# Side-chain substitutions in a minibinder against a PemK/MazF family toxin

The target is a bacterial PemK/MazF family toxin from a type II toxin-antitoxin system.

Target sequence: MFPSLITPGVKPRPALVVSADRFHRDLPDVIVCPISSQPRYYRRPGRGDSPLRDWQAVGLRYPSTVRISKLLAVDRRIVRKGLGMLSSQDLAKVDTGLQQALGLD

Starting minibinder sequence: GEEELEAAIEALQAVLAKVSFEEVKGVSNKAIRRAIKELEDADDQGQDFLDRVEENGEEIDDEKEEKLQALMHAMSRIIVKLEAVLARRAAQ

Predicted complex (target, then binder):
């Protein structure tokens, strides 16, 4: 999983790429979770919200949250630039949240 | 829209100006709880606006959106500080 900027409209938005590399080799699709800086999602996270502890290491300006409940597939052409790295702690939390949201736990 | 974005910015700025504690010493717990409530209500207004923009796929000015988000984050930091003051006072 790696954070990236995506351009679904005209404005670049941060998102976490959660699809595997082998998925990307065979298909034009990338599966992502949007990353939101809205305070609501880190102050009062709901089911499907994964707040980032180490959001500064990602290169984000504000405390931010991975919106697992907004999981979507996008065309790889809208994936623009890589961002920093999620910490191992944040990766583990997102991985757990994805398994729970998809019933894979 | 753009007019609604400017109205949201102005509303949040007004709440921040109204909630102006240079020092919290001498400020009653009642006044602090009132300020927290006003900040929370303003933050919710900003969040509701941004949620509608996202749902509608609406384009809004980047600089003004960033300003709104910066105001919301400033309000969130103030809420945390004020809650900490109340907690310290309760602990004696």
């Amino acid at each position: 999983m790696f954070p990236s900027l995506i351009t679904p409209g005209v404005k670049p938005r941060p998102a976490l790429v959660v699809s595997a590399d082998r998925f990307h080799r065979d298909l034009p699709d990338v599966i992502v979770c949007p990353i939101s800086s809205q305070p609501r999602y880190y102050r009062r996270p709901g089911r499907g919200d994964s707040p980032l502890r180490d959001w500064q290491a990602v290169g984000l300006r504000y405390p931010s949250t991975v919106r697992i409940s907004k999981l979507l597939a996008v065309d790889r052409r809208i994936v623009r630039k890589g961002l920093g790295m999620l910490s191992s702690q944040d990766l583990a939390k997102v991985d757990t949240g994805l398994q729970q949201a998809l019933g894979l736990d | 829209g753009e007019e609604e974005l400017e109205a949201a910015i102005e509303a949040l700025q007004a709440v921040l100006a109204k909630v102006s504690f240079e020092e919290v010493k001498g400020v009653s717990n009642k006044a602090i709880r009132r300020a927290i409530k006003e900040l929370e209500d303003a933050d919710d207004q900003g969040q509701d606006f941004l949620d509608r923009v996202e749902e509608n796929g609406e384009e809004i000015d980047d600089e003004k959106e960033e300003k709104l988000q910066a105001l919301m984050h400033a309000m969130s930091r103030i809420i945390v500080k004020l809650e900490a003051v109340l907690a310290r006072r309760a602990a004696q």

All structures and effects on binding described here are computed predictions, not measurements.

1. Asp51Tyr, in the binder's second helix, is predicted to bind worse than the starting design. The substitution trades a small, negatively charged side chain for a large aromatic one. Neither design is placed on the target with confidence, so no contacts can tell us whether the lost charge or the added bulk is responsible. The starting design remains the incumbent, the best design so far.

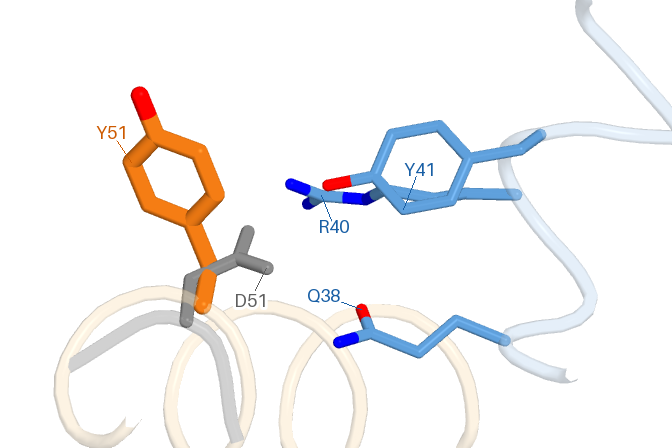
Asp51Tyr, with the old side chain in gray, the new one in orange, and target residues Gln38, Arg40 and Tyr41 in blue. Dashes in these pictures mark polar contacts in a single prediction; the text follows the consensus of the predictions, so the two can differ.

2. With Glu40Leu, earlier in the same helix, the modelled interaction stays about the same. Leucine suits a helix and replaces an acid with a hydrocarbon, but the binder's position on the target is still uncertain. The substitution is not kept.

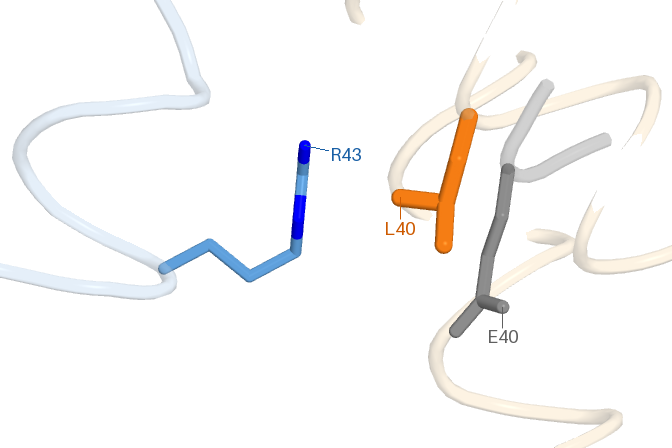
Glu40Leu, shown with the target's Arg43.

3. His73Asn, in the third helix, makes the modelled interaction weaker. Asparagine can form hydrogen bonds as histidine does, but it is shorter and has no ring to lay against a neighbour. That difference may matter, although without a reliable model of either complex it is only a guess. His73 stays.

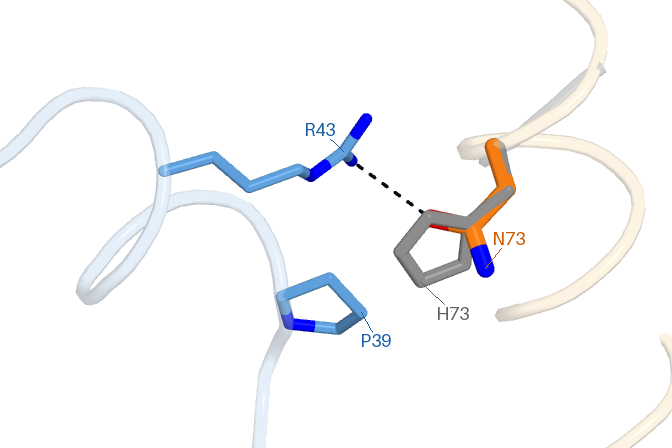
His73Asn near the target's Pro39 and Arg43, with the old binder laid onto the new pose.

4. The Ala70Phe variant, also altered in the third helix, is predicted to bind about as well as the incumbent. A large hydrophobic ring at this position leaves the binding arrangement as unsettled as before, so there are no contacts to interpret. Alanine is retained.

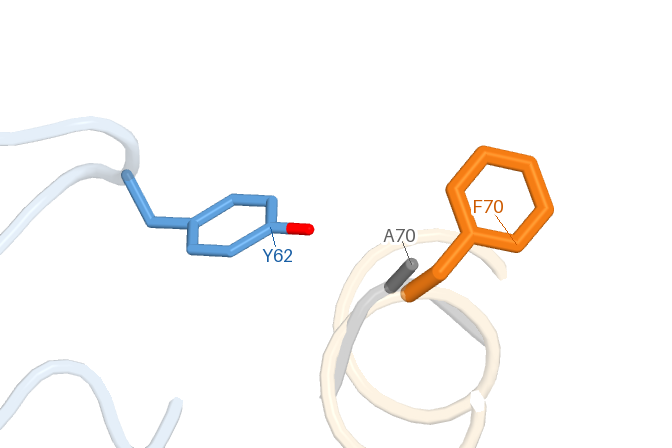
Ala70Phe, shown with the target's Tyr62.

5. Gln47Ser, in the second helix, is predicted to bind far better. For the first time the binder has a well-defined place on the target, where Ser47 forms a hydrogen bond to the target's Gln38 and rests against its Arg40. Both the old and new side chains are polar and uncharged, which points to size as the likely difference: serine may let the helix approach the target closely where the longer glutamine gets in the way. This variant becomes the incumbent.

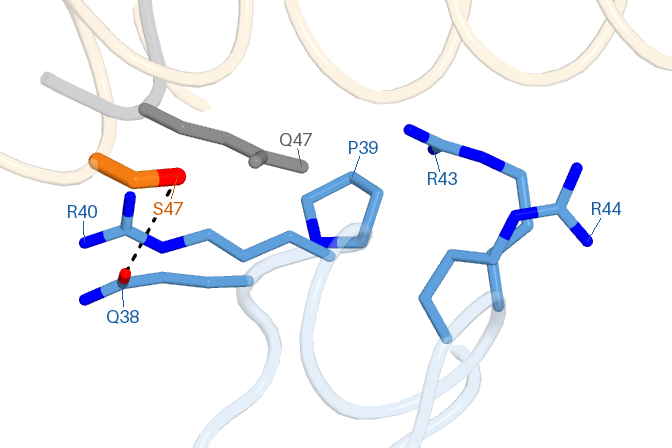
Gln47Ser among target residues Gln38, Pro39, Arg40, Arg43 and Arg44.

6. Glu66Ser leaves predicted binding essentially unchanged. In the incumbent, this third-helix glutamate lies against the target's Arg61 and Tyr62, forming a salt bridge with the first and a hydrogen bond with the second. Serine keeps no lasting contact with the target. The contacts alone would suggest a loss, so they do not explain the result. One possibility is that the glutamate gains about as much from these partners as it gives up in leaving water. Glu66 stays.

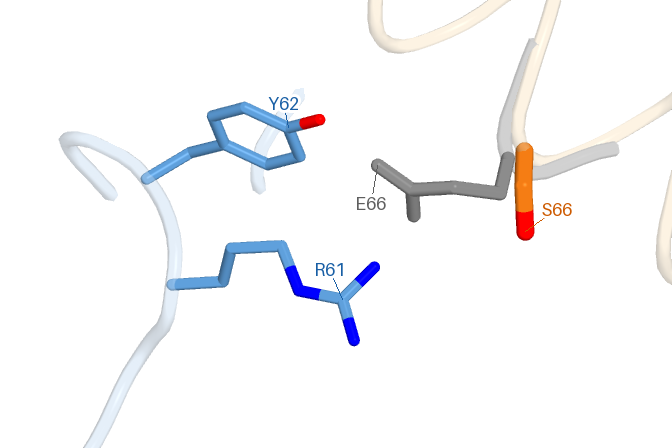
Glu66Ser beside the target's Arg61 and Tyr62.

7. Farther along the third helix, Glu83Gln makes little difference to the modelled interaction. Neither the acid nor its neutral amide holds a steady contact with the target in this comparison, which fits the outcome. A hydrogen bond appears elsewhere, between the binder's Ser76 and the target's Arg43, but brings no clear advantage. The incumbent stands.

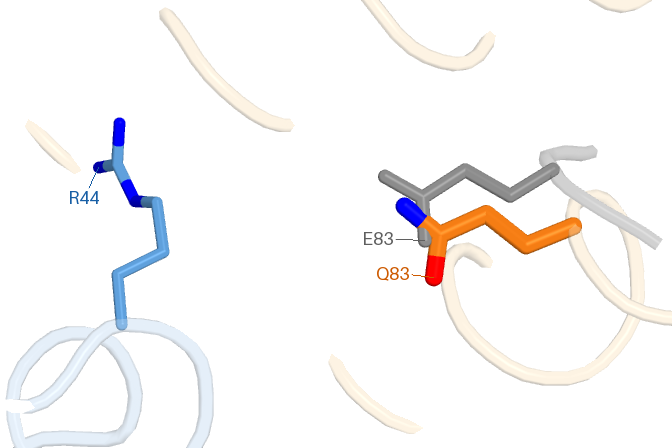
Glu83Gln, shown with the target's Arg44.

8. With Asp51Ser, the modelled interaction gets weaker. Asp51 serves three target residues at once, making hydrogen bonds to Gln38 and Tyr41 and a salt bridge with Arg40. Serine hydrogen-bonds to Gln38 and Arg40, but has no charge and loses the link to Tyr41. Its neighbours change too: the binder's Asp44 loses its salt bridge with Arg40, and Ser47 its hydrogen bond to Gln38. New contacts between the binder's His73 and the target's Tyr42 do not make up the difference. The carboxylate at position 51 appears to hold a wider polar network together, and it is retained.

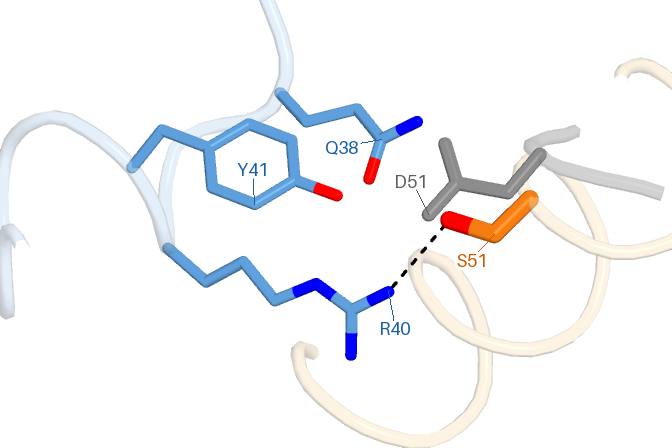
Asp51Ser with target residues Gln38, Arg40 and Tyr41.

9. Ile60Gly, in the loop between the second and third helices, is predicted to bind far worse. The isoleucine only grazes the target's Lys11, so losing that contact seems too small a cause. However, two other interactions also disappear: the salt bridge from the binder's Asp62 to Lys11, and the hydrogen bond from its Glu66 to the target's Tyr62. Glycine removes hydrophobic bulk and frees the backbone, so a plausible reading is that isoleucine braces the loop and positions the start of the third helix. Ile60 stays.

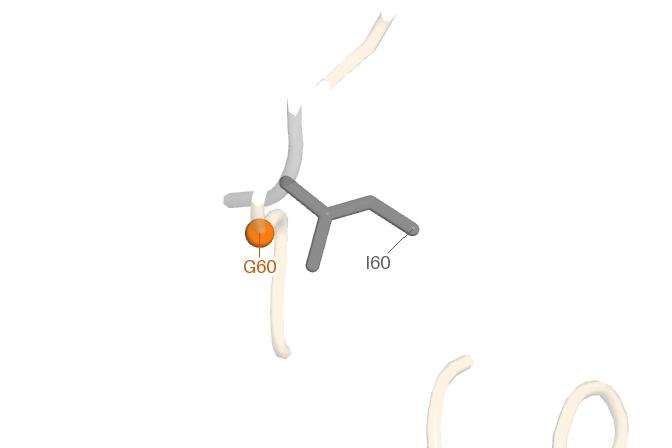
Ile60Gly in the binder, with no target residue close enough to be drawn.

10. The Ile79Met variant is predicted to bind much like the incumbent. Isoleucine at this third-helix position brushes the target's Arg43, while the longer, more flexible methionine settles against it more fully. The extra contact may be offset by the cost of holding two mobile side chains still. The substitution is not carried forward.

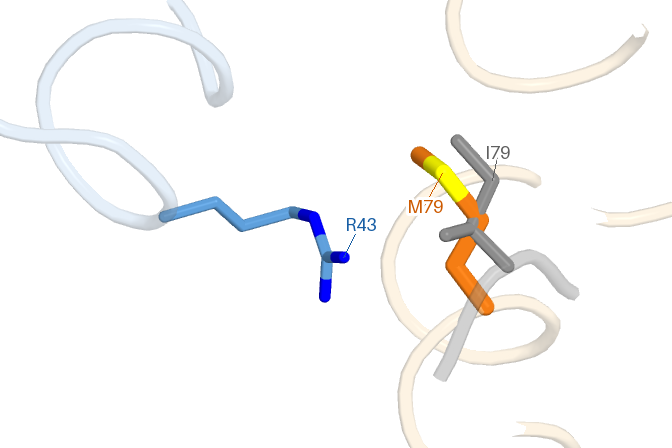
Ile79Met next to the target's Arg43.

11. Gln69Ser, in the third helix, has no appreciable effect on predicted binding. Glutamine reaches the target's Ser37 with a hydrogen bond, whereas the shorter serine has no consistent partner on the target. That bond seems to contribute little, as is common for polar groups that water can satisfy equally well. The incumbent is unchanged.

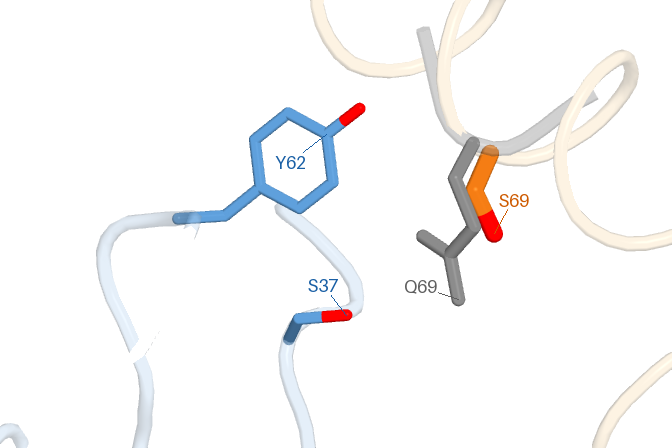
Gln69Ser with the target's Ser37 and Tyr62.

12. After Glu59Leu, in the binder's loop, the modelled interaction is about as strong as before. Both side chains lean on the target's Val10. Leucine might look the more natural partner for valine, but glutamate also has a short hydrocarbon stem, which may supply all the packing this spot can use. Glu59 is kept.

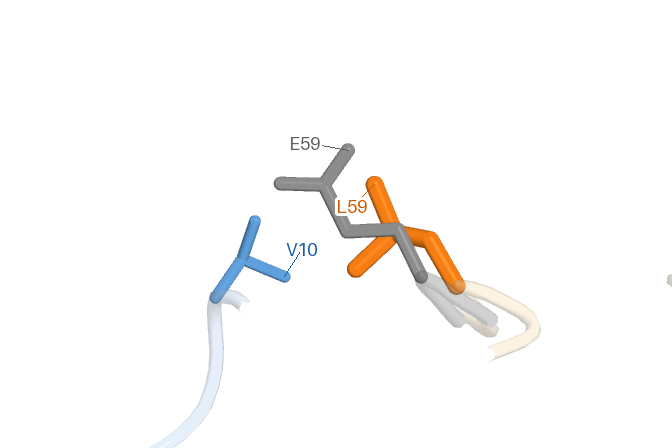
Glu59Leu beside the target's Val10.

13. Asp48Asn, in the second helix, is predicted to bind neither better nor worse. A salt bridge with the target's Arg40 becomes a hydrogen bond to the same residue, from a side chain of nearly the same shape. The binder's Asp44 and Asp51 also pair with that arginine, which may make a third negative charge dispensable. The incumbent keeps Asp48.

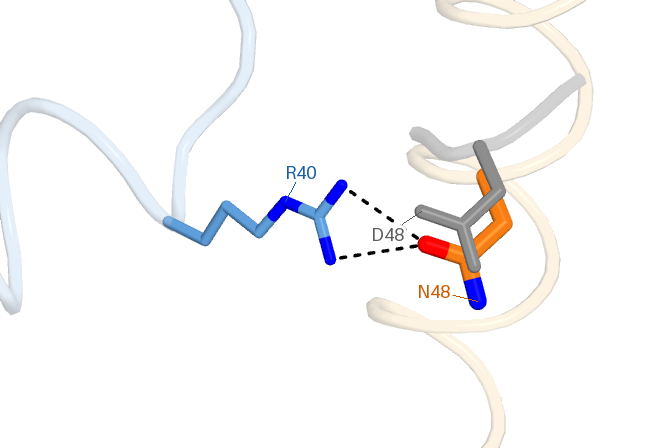
Asp48Asn next to the target's Arg40.

14. With Glu54Ile, late in the second helix, the modelled interaction gets stronger. Glutamate has no stable contact with the target, but isoleucine packs against the target's Arg13. Arginine offers a hydrocarbon stem and a flat face as well as a charge, and the gain probably comes from covering some of that surface. The improvement comes even though the binder's Ser47 loses a hydrogen bond to the target's Gln38. The new incumbent carries both Gln47Ser and Glu54Ile.

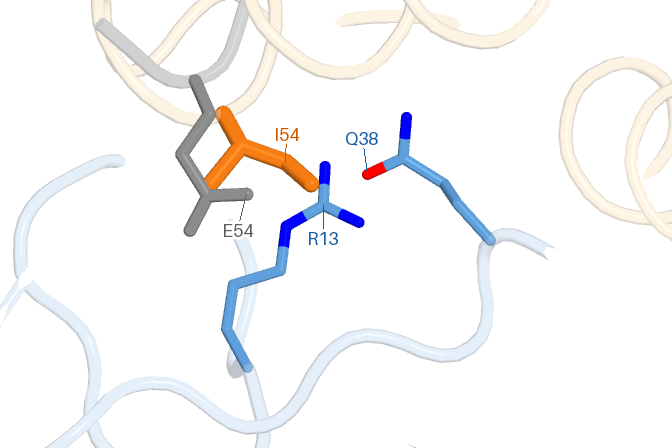
Glu54Ile with the target's Arg13 and Gln38.

15. Gln69Ser, now made on the incumbent that contains Ile54, again leaves predicted binding about level. Here glutamine both hydrogen-bonds to the target's Ser37 and lies against its Tyr62, while serine keeps only a glancing touch on Tyr62. The same result in two backgrounds supports the idea that glutamine's contacts add little. The substitution is set aside.

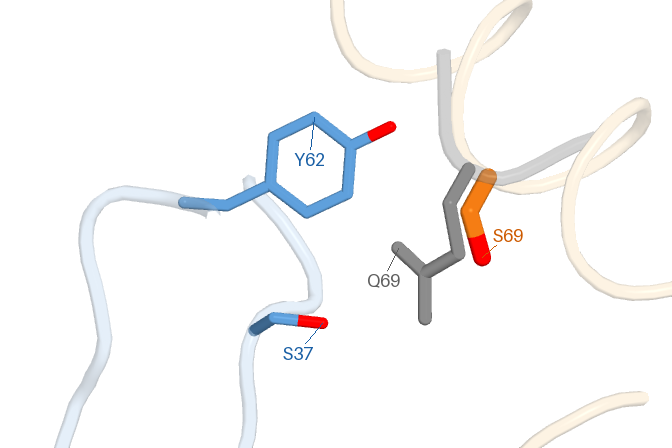
Gln69Ser, shown beside target residues Ser37 and Tyr62.

16. Glu40Asp produces no real change in the modelled interaction. Glutamate only skims the target's Arg43 and Arg44, whereas aspartate, one carbon shorter, forms salt bridges with both. The contacts look better without the outcome following, perhaps because water screens charge pairs at the edge of an interface. Glu40 stays.

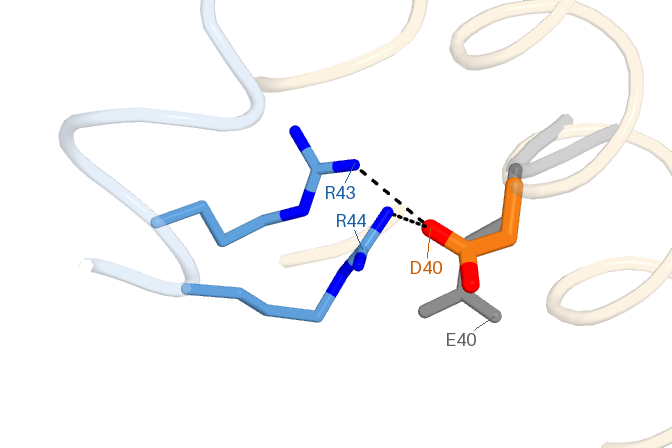
Glu40Asp with the target's Arg43 and Arg44.

17. The Ser47Gln variant is predicted to bind far worse. In the incumbent, Ser47 sits against the target's Arg40 and has a backbone hydrogen bond to its Gln38. Glutamine lies against the target's Tyr41 instead, and the whole binder shifts. The binder's Asp48 loses its salt bridge with Arg40, Leu50 its packing against Gln38, and Asp51 its hydrogen bond to Gln38. In the shifted arrangement the binder's Asp43 pairs with Arg40, and Asp51 meets the target's Arg67 and Lys70, but these contacts do not compensate. As in variant 5, the likely lesson is that position 47 has room only for a short side chain. Ser47 is retained.

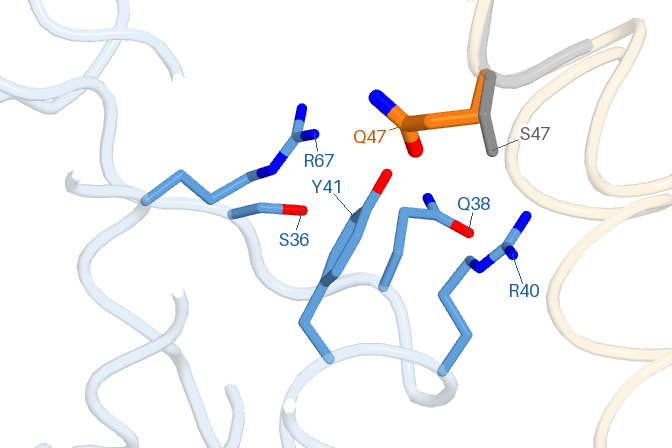
Ser47Gln with target residues Ser36, Gln38, Arg40, Tyr41 and Arg67, the old binder laid onto the new pose.

18. Gln69Tyr is predicted to bind better than the incumbent. Glutamine's hydrogen bond to the target's Ser37 is gone, and the tyrosine instead packs against Ser37 and Gln38 while keeping the contact with the target's Tyr62. Since serine at this position made no difference, the gain probably comes from what tyrosine adds, a broad, rigid surface that spans two target loops. The substitution is kept.

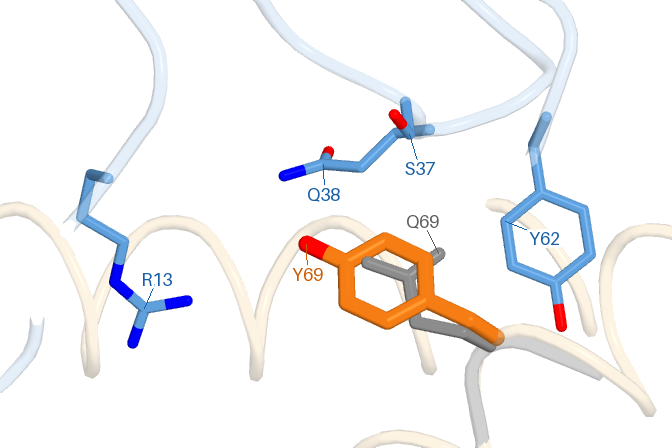
Gln69Tyr among the target's Arg13, Ser37, Gln38 and Tyr62.

The best design overall is variant 18, which combines Gln47Ser, Glu54Ile and Gln69Tyr. It is predicted to bind far better than the starting design, and its interface is modelled with confidence.

Final minibinder sequence: GEEELEAAIEALQAVLAKVSFEEVKGVSNKAIRRAIKELEDADDQGSDFLDRVIENGEEIDDEKEEKLYALMHAMSRIIVKLEAVLARRAAQ

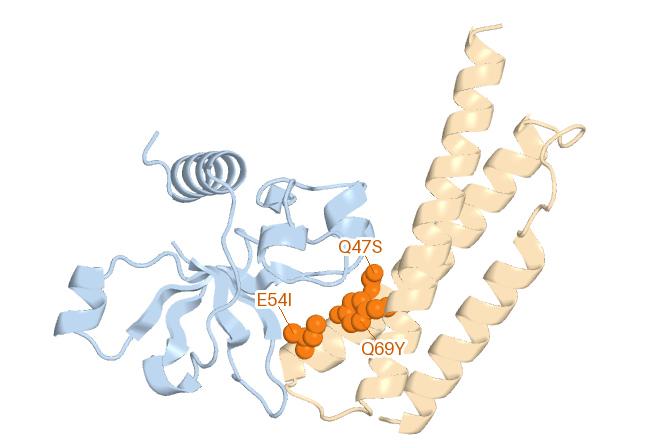
The whole final complex, with the target in pale blue, the binder in pale orange, and the side chains that differ from the start as orange spheres.

The predictions favor a binder that brings two helices close to the target's stretch from Ser37 to Arg44. On the second helix, they favor a small residue at position 47, where serine fits against the target's Arg40, and an aspartate at position 51 to link the target's Gln38, Arg40 and Tyr41. Around that centre they reward packing: a branched hydrophobic side chain at position 54 against the target's Arg13, and an aromatic ring at position 69 across its Ser37, Gln38 and Tyr62. They also favor keeping the binder's Ile60, probably to support the loop, and His73, which in the final model hydrogen-bonds to the backbone of the target's Ser37 and rests on its Pro39 and Tyr62.

The site is rich in arginine and lysine, and the final binder meets it with many acidic side chains. Yet removing the salt bridge at binder position 48 or 66, or adding salt bridges at position 40, hardly moves predicted binding. Those substitutions were made one at a time, so they do not show that the acids could all go together. What the predictions disfavor is glutamine at position 47 and glycine at position 60 above all, followed by serine or tyrosine in place of Asp51 and asparagine in place of His73.